# Designing an antibody against an RnfC barrel sandwich hybrid domain

The target is a Bacillota protein containing an RnfC barrel sandwich hybrid domain, and this sequence may be just one domain of it: MTNISLEPEVVYIAKSQHVGAPAIPVVSVGDHVSSGQLIGKIPENSLGAAIHASISGTVVEIGNSFIAVRRD

The site spans I24 to H32, Q37, L38, K41, P43 and V60 to N64, a mixture of loops and strands.

The binder is an antibody Fv, which starts as: VH: EVQLVESGGGVVQPGRSLRLSCAASGFTISKYSVHWVRQAPGRGLEWVAVIRPHSNSKHYVDSVKGRFTISRDNSKNTLYLQMNSLRAEDTAVYFCASGDYDDPGNLAYWGQGTLVTVSS VL: DIQMTQSPSSLSASVGDRVTITCRASQSISGQLNWYQQKPGKAPNLLIFAADFLQSGVPSRFSGSGSGTEFTLTISSLQPEDFAAYYCLQRLQPPRTFGQGTRLEIK

Folding the sequences together gives this model.
């Protein structure tokens, strides 16, 4: 029987999930975040959606299109 | 009105200790990343340390690790930098800085600085 | 650690000039770069965050660009109050690192 993990160790959260500007990270690599915590904002007067951590963990990478969080 | 006011600078001999304070008003310091940044006379800016909201996780530039400790007292809305084993190269104006509403992890608001001189 | 290299280190210009200052990162920082202005004896003042977003209250003559390792700050029509030192800061990861600065002086 093959066991498949349904909860990956590292989650990649897209900075842009809809039409509009990518969110601006409000976290840095090494920060701990809680599930539901705001991690990316859209400046006033810009079209787009804020993004939030989907898991609790540590920010391990911030790329052009994503914020990566390692699960606790 | 957001204000950050540093204090505690002075002239000290190498090897001694000094504690800097940064009193915040107009916002709740525990909700933002708050930083220390220093500037040696006639030199550029050097980031020194951060303490983050919620987790209180801390990071330091390598040159101060083991000697400096960043902390905050939420009941006094005040950031601190404990500086031990001071060296001549620690001579600088020390600024505290914090994020703003739009970017809580940024260095948007700054104090006017306090001078630390480490001299024999 | 991520090294930030600014150019030029100093620049003379006249009121009304268009000025460009460049900052290069030793690795990609994914647009996580701020620009600061500092006048003598004063604290730095945030101009641009995340490469190209104008901080509230900053005049529209300031603009930023870049997304990987090369970033620019542009002042489209220099004003007397713009003569200052300018610094970039990578905000991707600790230790956060500043460029060495650019002094903008009146010609």
């Amino acid at each position: 029987m093959t066991n498949i993990s349904l909860e990956p160790e590292v989650v990649y959260i897209a900075k842009s999930q809809h039409v509009g500007a990518p969110a601006i990270p409000v976290v840095s690599v090494g920060d701990h975040v809680s599930s539901g915590q705001l991690i990316g904002k859209i400046p006033e007067n810009s079209l787009g959606a804020a993004i939030h951590a989907s898991i609790s963990g540590t920010v391990v990478e911030i790329g052009n299109s994503f914020i990566a969080v390692r699960r606790d | 009105e957001v204000q950050l006011v540093e204090s505690g600078g002075g002239v000290v001999q190498p090897g001694r200790s000094l504690r800097l304070s940064c009193a915040a008003s107009g916002f709740t310091i525990s909700k933002y990343s708050v930083h220390w940044v220093r500037q040696a006379p006639g030199r550029g800016l050097e980031w020194v340390a951060v303490i983050r909201p919620h987790s209180n996780s801390k990071h330091y530039v390598d040159s101060v690790k083991g000697r400096f400790t960043i902390s905050r007292d939420n009941s006094k809305n005040t950031l601190y930098l404990q500086m031990n084993s001071l060296r001549a190269e620690d001579t600088a104006v020390y600024f505290c800085a914090s994020g703003d509403y739009d970017d809580p992890g940024n260095l948007a608001y700054w104090g006017q600085g306090t001078l630390v001189t480490v001299s024999s | 650690d991520i090294q930030m290299t600014q150019s030029p280190s100093s620049l003379s210009a006249s009121v009304g000039d268009r000025v460009t200052i460049t900052c290069r990162a030793s690795q990609s920082i994914s647009g996580q770069l701020n620009w600061y202005q500092q006048k003598p004896g004063k604290a730095p003042n945030l101009l641009i965050f995340a490469a190209d977003f104008l901080q509230s209250g900053v005049p529209s003559r300031f603009s930023g660009s870049g997304s990987g390792t090369e970033f620019t700050l542009t002042i489209s029509s220099l004003q007397p109050e713009d003569f200052a030192a300018y610094y970039c800061l990578q905000r991707l990861q600790p230790p956060r690192t500043f460029g060495q600065g650019t002094r903008l002086e009146i010609k």

H: and L: mark its heavy and light chains, each numbered sequentially; unprefixed residues belong to the target. Each step alters the template, the best design so far. All structures and binding effects are computed estimates, untested by experiment.

## Step 1

In H:Y101->D/L:F53->E, the original tyrosine makes a backbone hydrogen bond to K41, and the phenylalanine rests against I24 and P43. Is the variant predicted to bind less well than the template?

Result: Yes, less well, with no reliable pose. Glutamate probably suits the nonpolar I24/P43 patch poorly, though either substitution could be responsible.

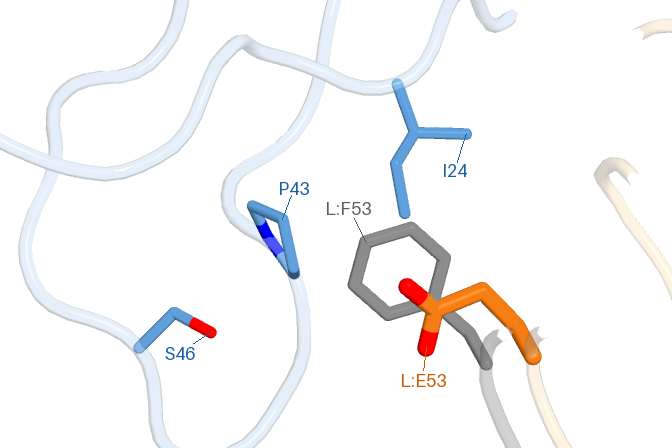
L:F53->E near I24 and P43, with the old side chain gray, the new one orange and target residues blue. In every panel, a dashed line is a polar contact in that particular model; some don't hold up in repeat predictions, and the text doesn't count them.

## Step 2

L:F49->H/L:P94->R replaces a framework phenylalanine lying against I24 and P43, and a CDR-L3 proline that grazes S28 and V29. How is predicted binding affected?

Result: Very positively, and this becomes the template. L:H49 keeps the I24 contact and hydrogen-bonds to K41, while L:R94 forms a salt bridge with D31. CDR-H3 trades its contacts: H:D102 now pairs with K41 instead of sitting near the like-charged E44, H:D103 takes over V26 from H:P104, and H:Y101 loses its bond. Better charge pairing likely explains the gain.

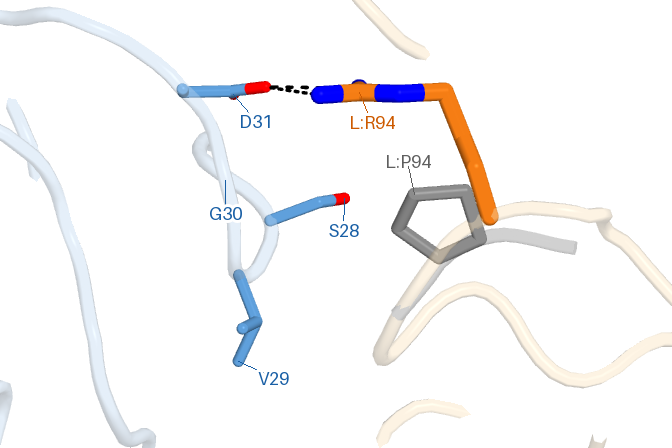
L:P94->R beside S28, V29, G30 and D31.

## Step 3

L:F53->L/L:R91->S/L:L92->V shrinks the ring on I24/P43, an arginine with a backbone bond to S28, and a leucine that touches I62 and pairs backbones with V29. Is the modeled variant a weaker or stronger partner?

Result: Much weaker, it appears, and its placement is uncertain. Smaller side chains may leave the interface underfilled.

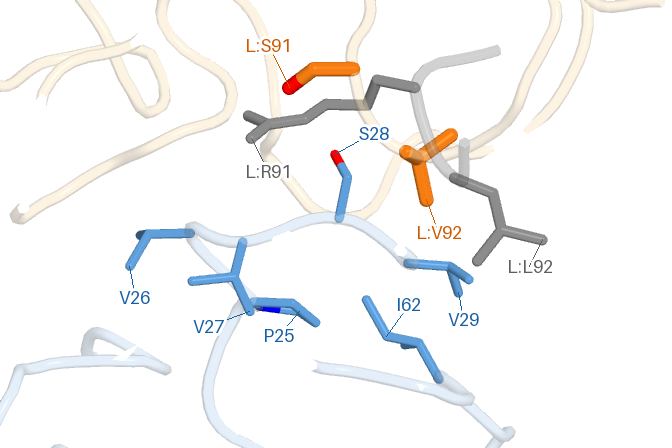
L:L92->V and L:R91->S alongside P25 to V29 and I62.

## Step 4

H:D102->M/L:S30->I/L:R94->Q replaces the salt-bridge partners of K41 and D31, plus a serine hydrogen-bonded to the I62 backbone. Is binding expected to fall?

Result: Yes, sharply, and no dependable pose emerges. The new side chains lack the charges and hydroxyl those interactions use, a plausible cause.

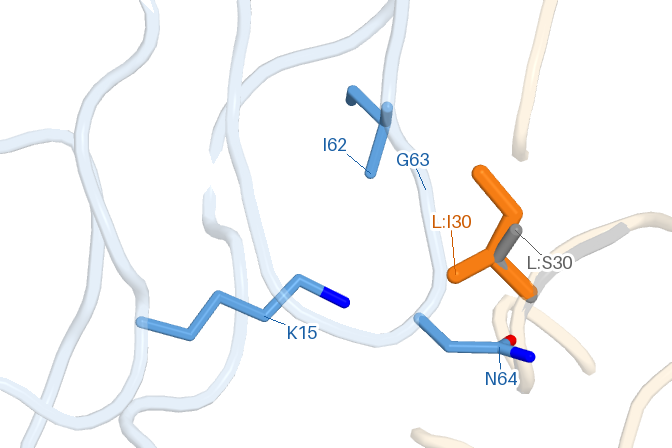
L:S30->I near I62, G63 and N64, overlaid on the template's pose.

## Step 5

In H:R52->N/L:L54->F, the original arginine forms a salt bridge with D31, and the leucine only brushes E44. What happens to predicted binding?

Result: It declines. Neither new residue keeps a stable target contact. Losing the charge pair is the likelier cause, since the leucine touched so little.

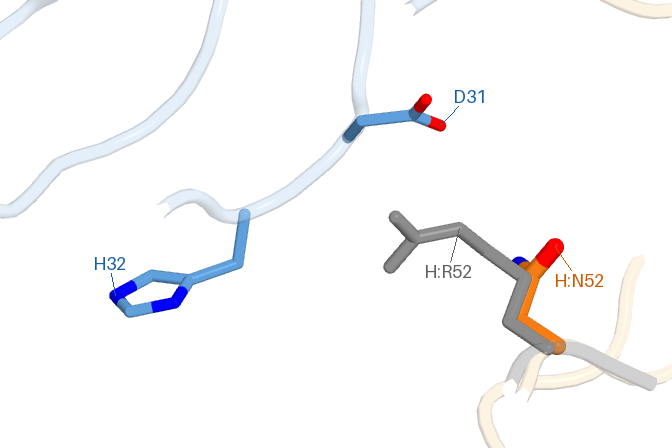
H:R52->N near target D31 and H32.

## Step 6

H:D102->N/L:R94->N puts neutral amides in place of the residues paired with K41 and D31. Does the model suggest a weaker or stronger partner?

Result: Far weaker, with no trustworthy pose. Asparagine can hydrogen-bond, but polarity alone seems unable to replace one or both charges.

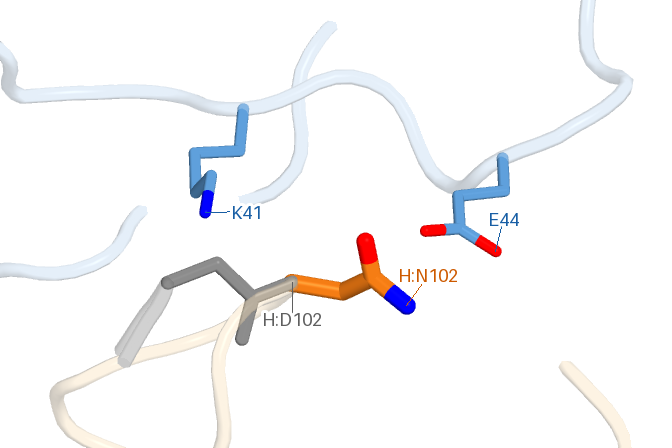
H:D102->N near K41 and E44.

## Step 7

L:L54->F/L:R94->K changes the leucine at the edge of E44 and the arginine paired with D31. Is this variant predicted to bind less well?

Result: Yes, far less well, and it has no clear placement. Lysine keeps the charge, so arginine's reach and branched hydrogen-bonding tip may matter, although the phenylalanine could share the blame.

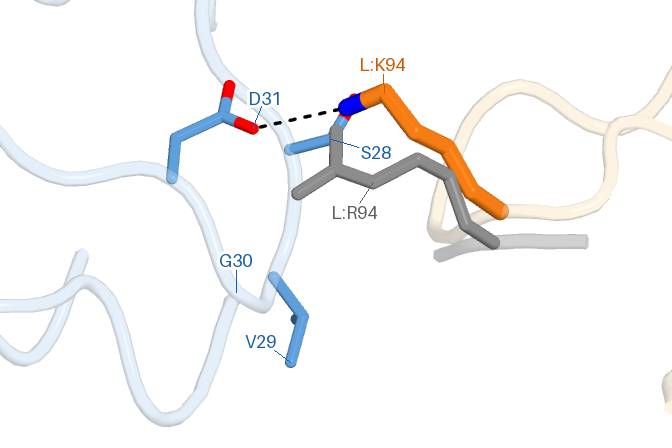
L:R94->K beside S28, V29, G30 and D31.

## Step 8

L:F53->Y/L:R91->H adds a hydroxyl to the ring on I24/P43 and replaces the arginine whose backbone bonds to S28. How is computed binding affected?

Result: Very negatively, leaving the pose unresolved. A backbone bond needs no particular side chain, so the old contacts offer little explanation.

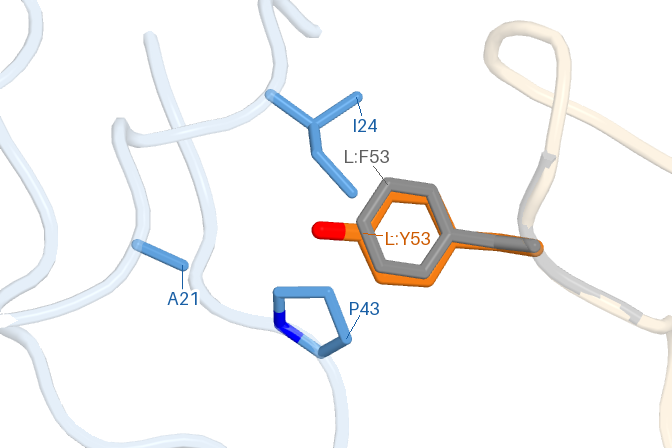
L:F53->Y near A21, I24 and P43.

## Step 9

H:R52->F/L:R91->L/L:R96->K replaces arginines that respectively pair with D31, bond to S28 through the backbone, and hydrogen-bond to S28. Is the predicted partner weaker or stronger?

Result: Much weaker, it appears, with no settled pose. Phenylalanine cannot form the D31 salt bridge, but the other substitutions may also contribute.

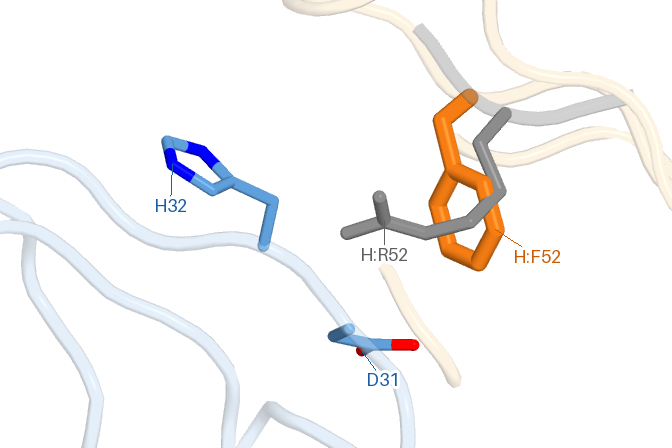
H:R52->F near target D31 and H32.

## Step 10

H:D102->E/H:D103->P/L:S30->W alters the aspartates contacting K41 and V26, and the serine beside I62 and G63. Is binding expected to drop?

Result: Yes, steeply, and the model cannot place the antibody reliably. Glutamate lengthens the acid, proline constrains the loop and tryptophan adds bulk; any of these might spoil the fit.

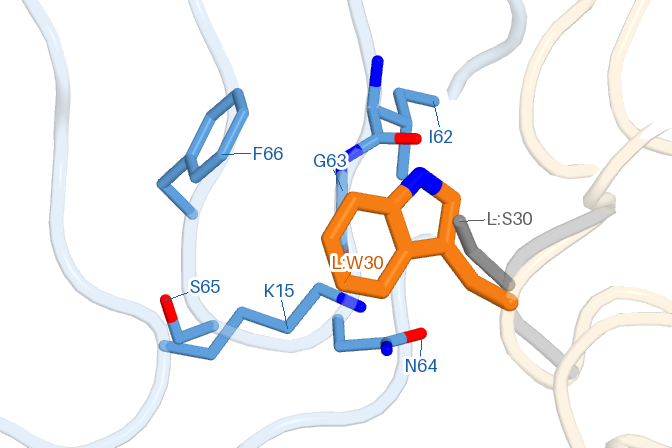
L:S30->W near K15 and I62 to F66, overlaid on the template's pose.

## Step 11

In H:H54->N/L:F53->Y, the original histidine has no lasting target contact, while the phenylalanine covers I24 and P43. How does predicted binding respond?

Result: Positively, and both substitutions enter the template. L:Y53 covers the same patch and H:N54 also lacks a stable contact, so the contacts do not explain the gain. Tolerance of tyrosine here points to L:R91->H as the trouble in step 8.

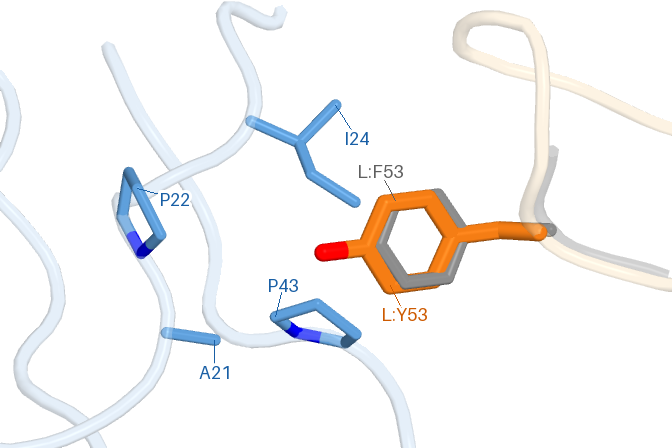
L:F53->Y beside A21, P22, I24 and P43.

## Step 12

H:G105->P/L:H49->F replaces a CDR-H3 glycine with no steady target contact and the histidine now lying against I24. Is the modeled partner weaker or stronger?

Result: Far weaker, it seems, without a credible pose. Phenylalanine cannot offer K41 the hydrogen bond seen in step 2, and proline may distort the loop.

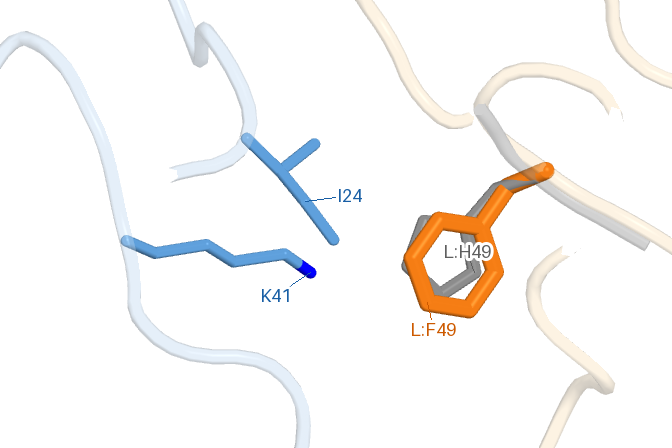
L:H49->F near I24 and K41, overlaid on the template's pose.

## Step 13

L:S30->I/L:Y53->W/L:R91->Y changes the serine bonded to I62, the ring on I24/P43 and the arginine bonded to S28. Is the variant predicted to bind less well?

Result: Yes, much less well, and its pose is doubtful. The lost serine hydroxyl or crowding by the new rings could be responsible.

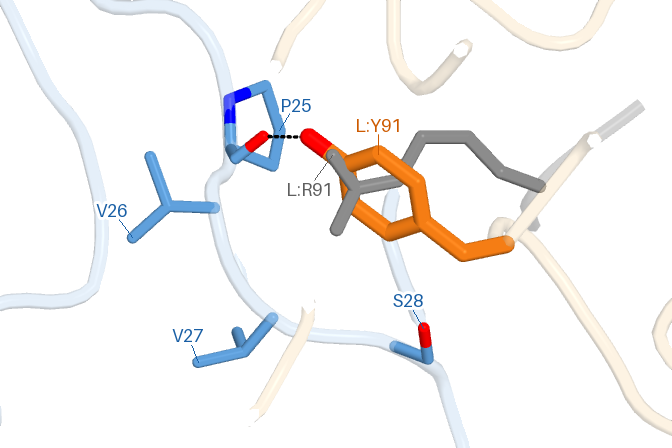
L:R91->Y alongside P25, V26, V27 and S28.

## Step 14

H:D102->F/L:S30->I puts hydrophobic residues in place of the aspartate paired with K41 and the serine bonded to I62. What is the expected effect on binding?

Result: Strongly negative, with no convincing placement. Neither side chain can hydrogen-bond, which probably leaves polar target groups without partners.

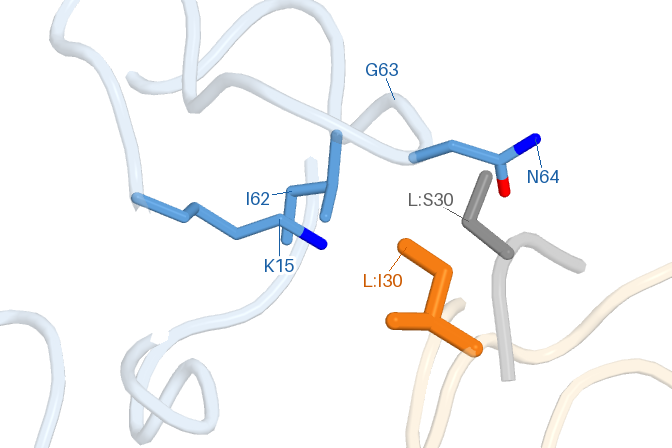
L:S30->I near K15, I62, G63 and N64.

## Step 15

H:V34->M/L:Q93->R changes a valine with no regular target contact and a glutamine that skims V29. Does the model make this a weaker or stronger partner?

Result: Apparently neither, so the template stays. L:R93 rests against V29 and H:M34 makes no stable contact. The added packing seems to count for little.

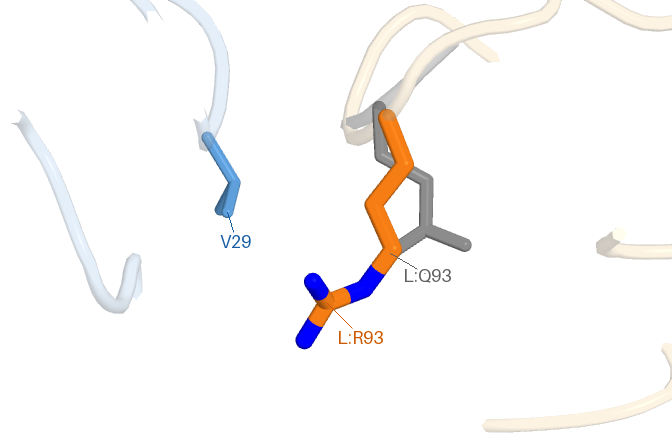
L:Q93->R beside V29.

## Step 16

H:R52->H/L:R91->E/L:R94->D replaces both arginines paired with D31 and the one bonded to S28. Is predicted binding reduced?

Result: Yes, greatly, and no reliable pose is found. D31 loses its positive partners and may be repelled by the incoming acids.

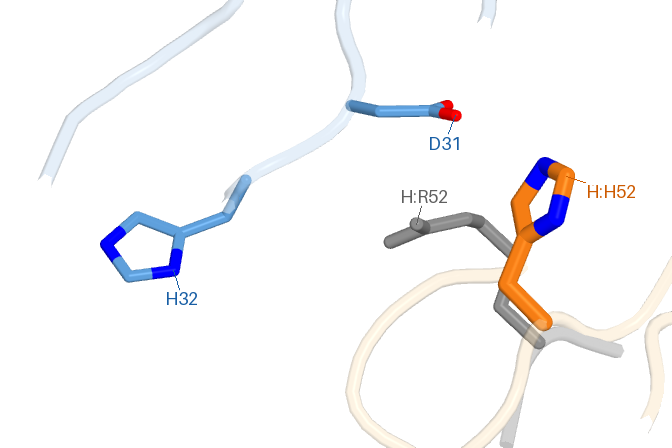
H:R52->H near target D31 and H32, overlaid on the template's pose.

## Step 17

L:L92->Y/L:Q93->R/L:R96->Y alters the leucine against V29 and I62, the glutamine skimming V29 and the arginine hydrogen-bonded to S28. How is modeled binding affected?

Result: Positively, and all three join the template. L:Y92 keeps the leucine's contacts and adds a hydrogen bond to the I62 backbone, L:Y96 both bonds to and lies against S28, and L:R93 meets V29. Nearby, L:Q32 gives up P25 for a bond to the V27 backbone, L:R91 bonds to the V26 backbone, and L:S30 shifts its packing from G63 to I62. Given step 15, the tyrosines probably drive the gain by combining packing with hydrogen bonding.

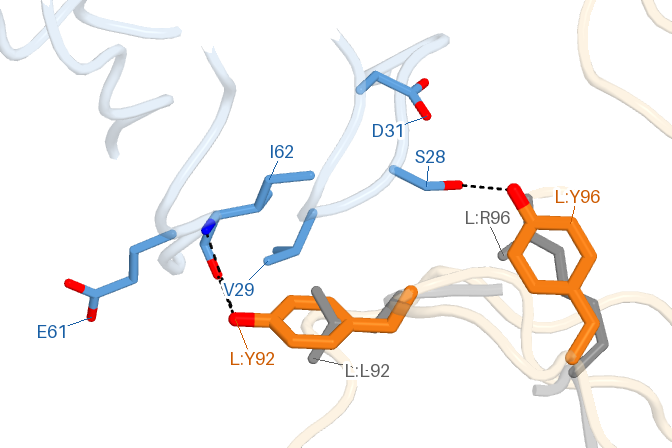
L:L92->Y and L:R96->Y around S28, V29, D31 and I62.

## Step 18

H:G105->P/L:R94->A replaces the glycine lacking steady contact and the arginine that now bonds to the G30 backbone as well as D31. Is the predicted partner weaker or stronger?

Result: Much weaker, it appears. H:P105 touches V26 and V27, but L:A94 loses hold of the target and the pose shifts. H:D102 parts from K41, and H:R52 loses a bond to the backbone of target H32. The new nonpolar contact seems poor compensation for these losses.

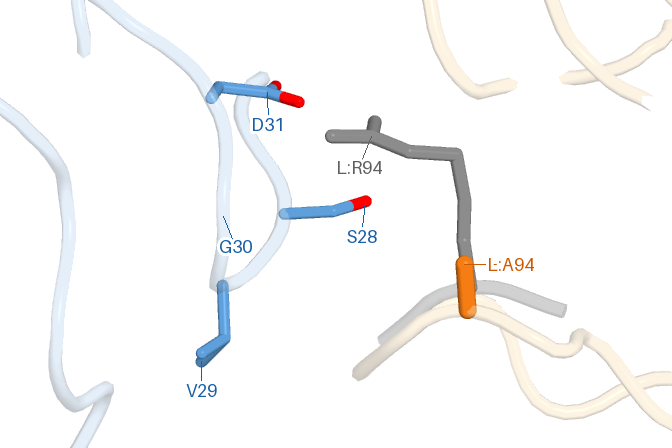
L:R94->A beside S28, V29, G30 and D31.

## What this target wants

The best design comes from step 17 and carries H:H54->N/L:F49->H/L:F53->Y/L:L92->Y/L:Q93->R/L:P94->R/L:R96->Y. It has a confidently modeled interface and is predicted to bind far better than the start.

Its sequence is: VH: EVQLVESGGGVVQPGRSLRLSCAASGFTISKYSVHWVRQAPGRGLEWVAVIRPNSNSKHYVDSVKGRFTISRDNSKNTLYLQMNSLRAEDTAVYFCASGDYDDPGNLAYWGQGTLVTVSS VL: DIQMTQSPSSLSASVGDRVTITCRASQSISGQLNWYQQKPGKAPNLLIHAADYLQSGVPSRFSGSGSGTEFTLTISSLQPEDFAAYYCLQRYRRPYTFGQGTRLEIK

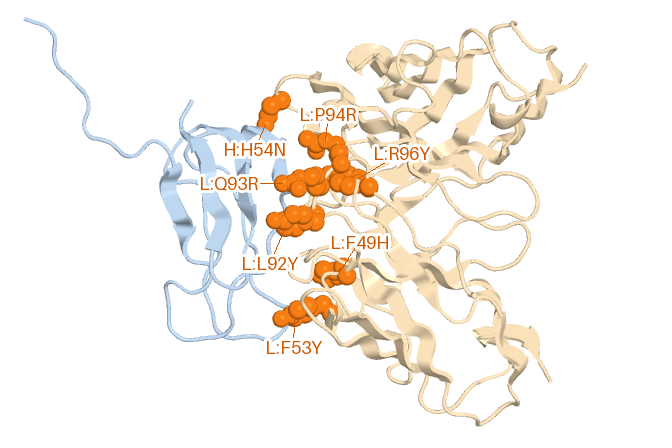
The final complex, with the target pale blue, the binder pale orange and side chains that differ from the start as orange spheres.

The predictions favor matched charges: arginines at H:52 and L:94 for D31, and aspartate at H:102, supported by histidine at L:49, for K41. The nonpolar I24/P43 patch suits phenylalanine or tyrosine at L:53.

CDR-L3 carries much of the remaining interface along V26 to V29 and at I62. The models favor arginine at L:91 and tyrosines at L:92 and L:96, with a small hydrogen-bonding serine at L:30 facing the I62 backbone. L:93 accepts glutamine or arginine.

They disfavor neutralizing or reversing the paired charges, replacing L:R91, putting large hydrophobic residues at L:30, and adding proline at H:103 or H:105. Even variants with lysine at L:94 or glutamate at H:102 fare poorly. Because substitutions always came in groups, each preference for a single position remains an inference.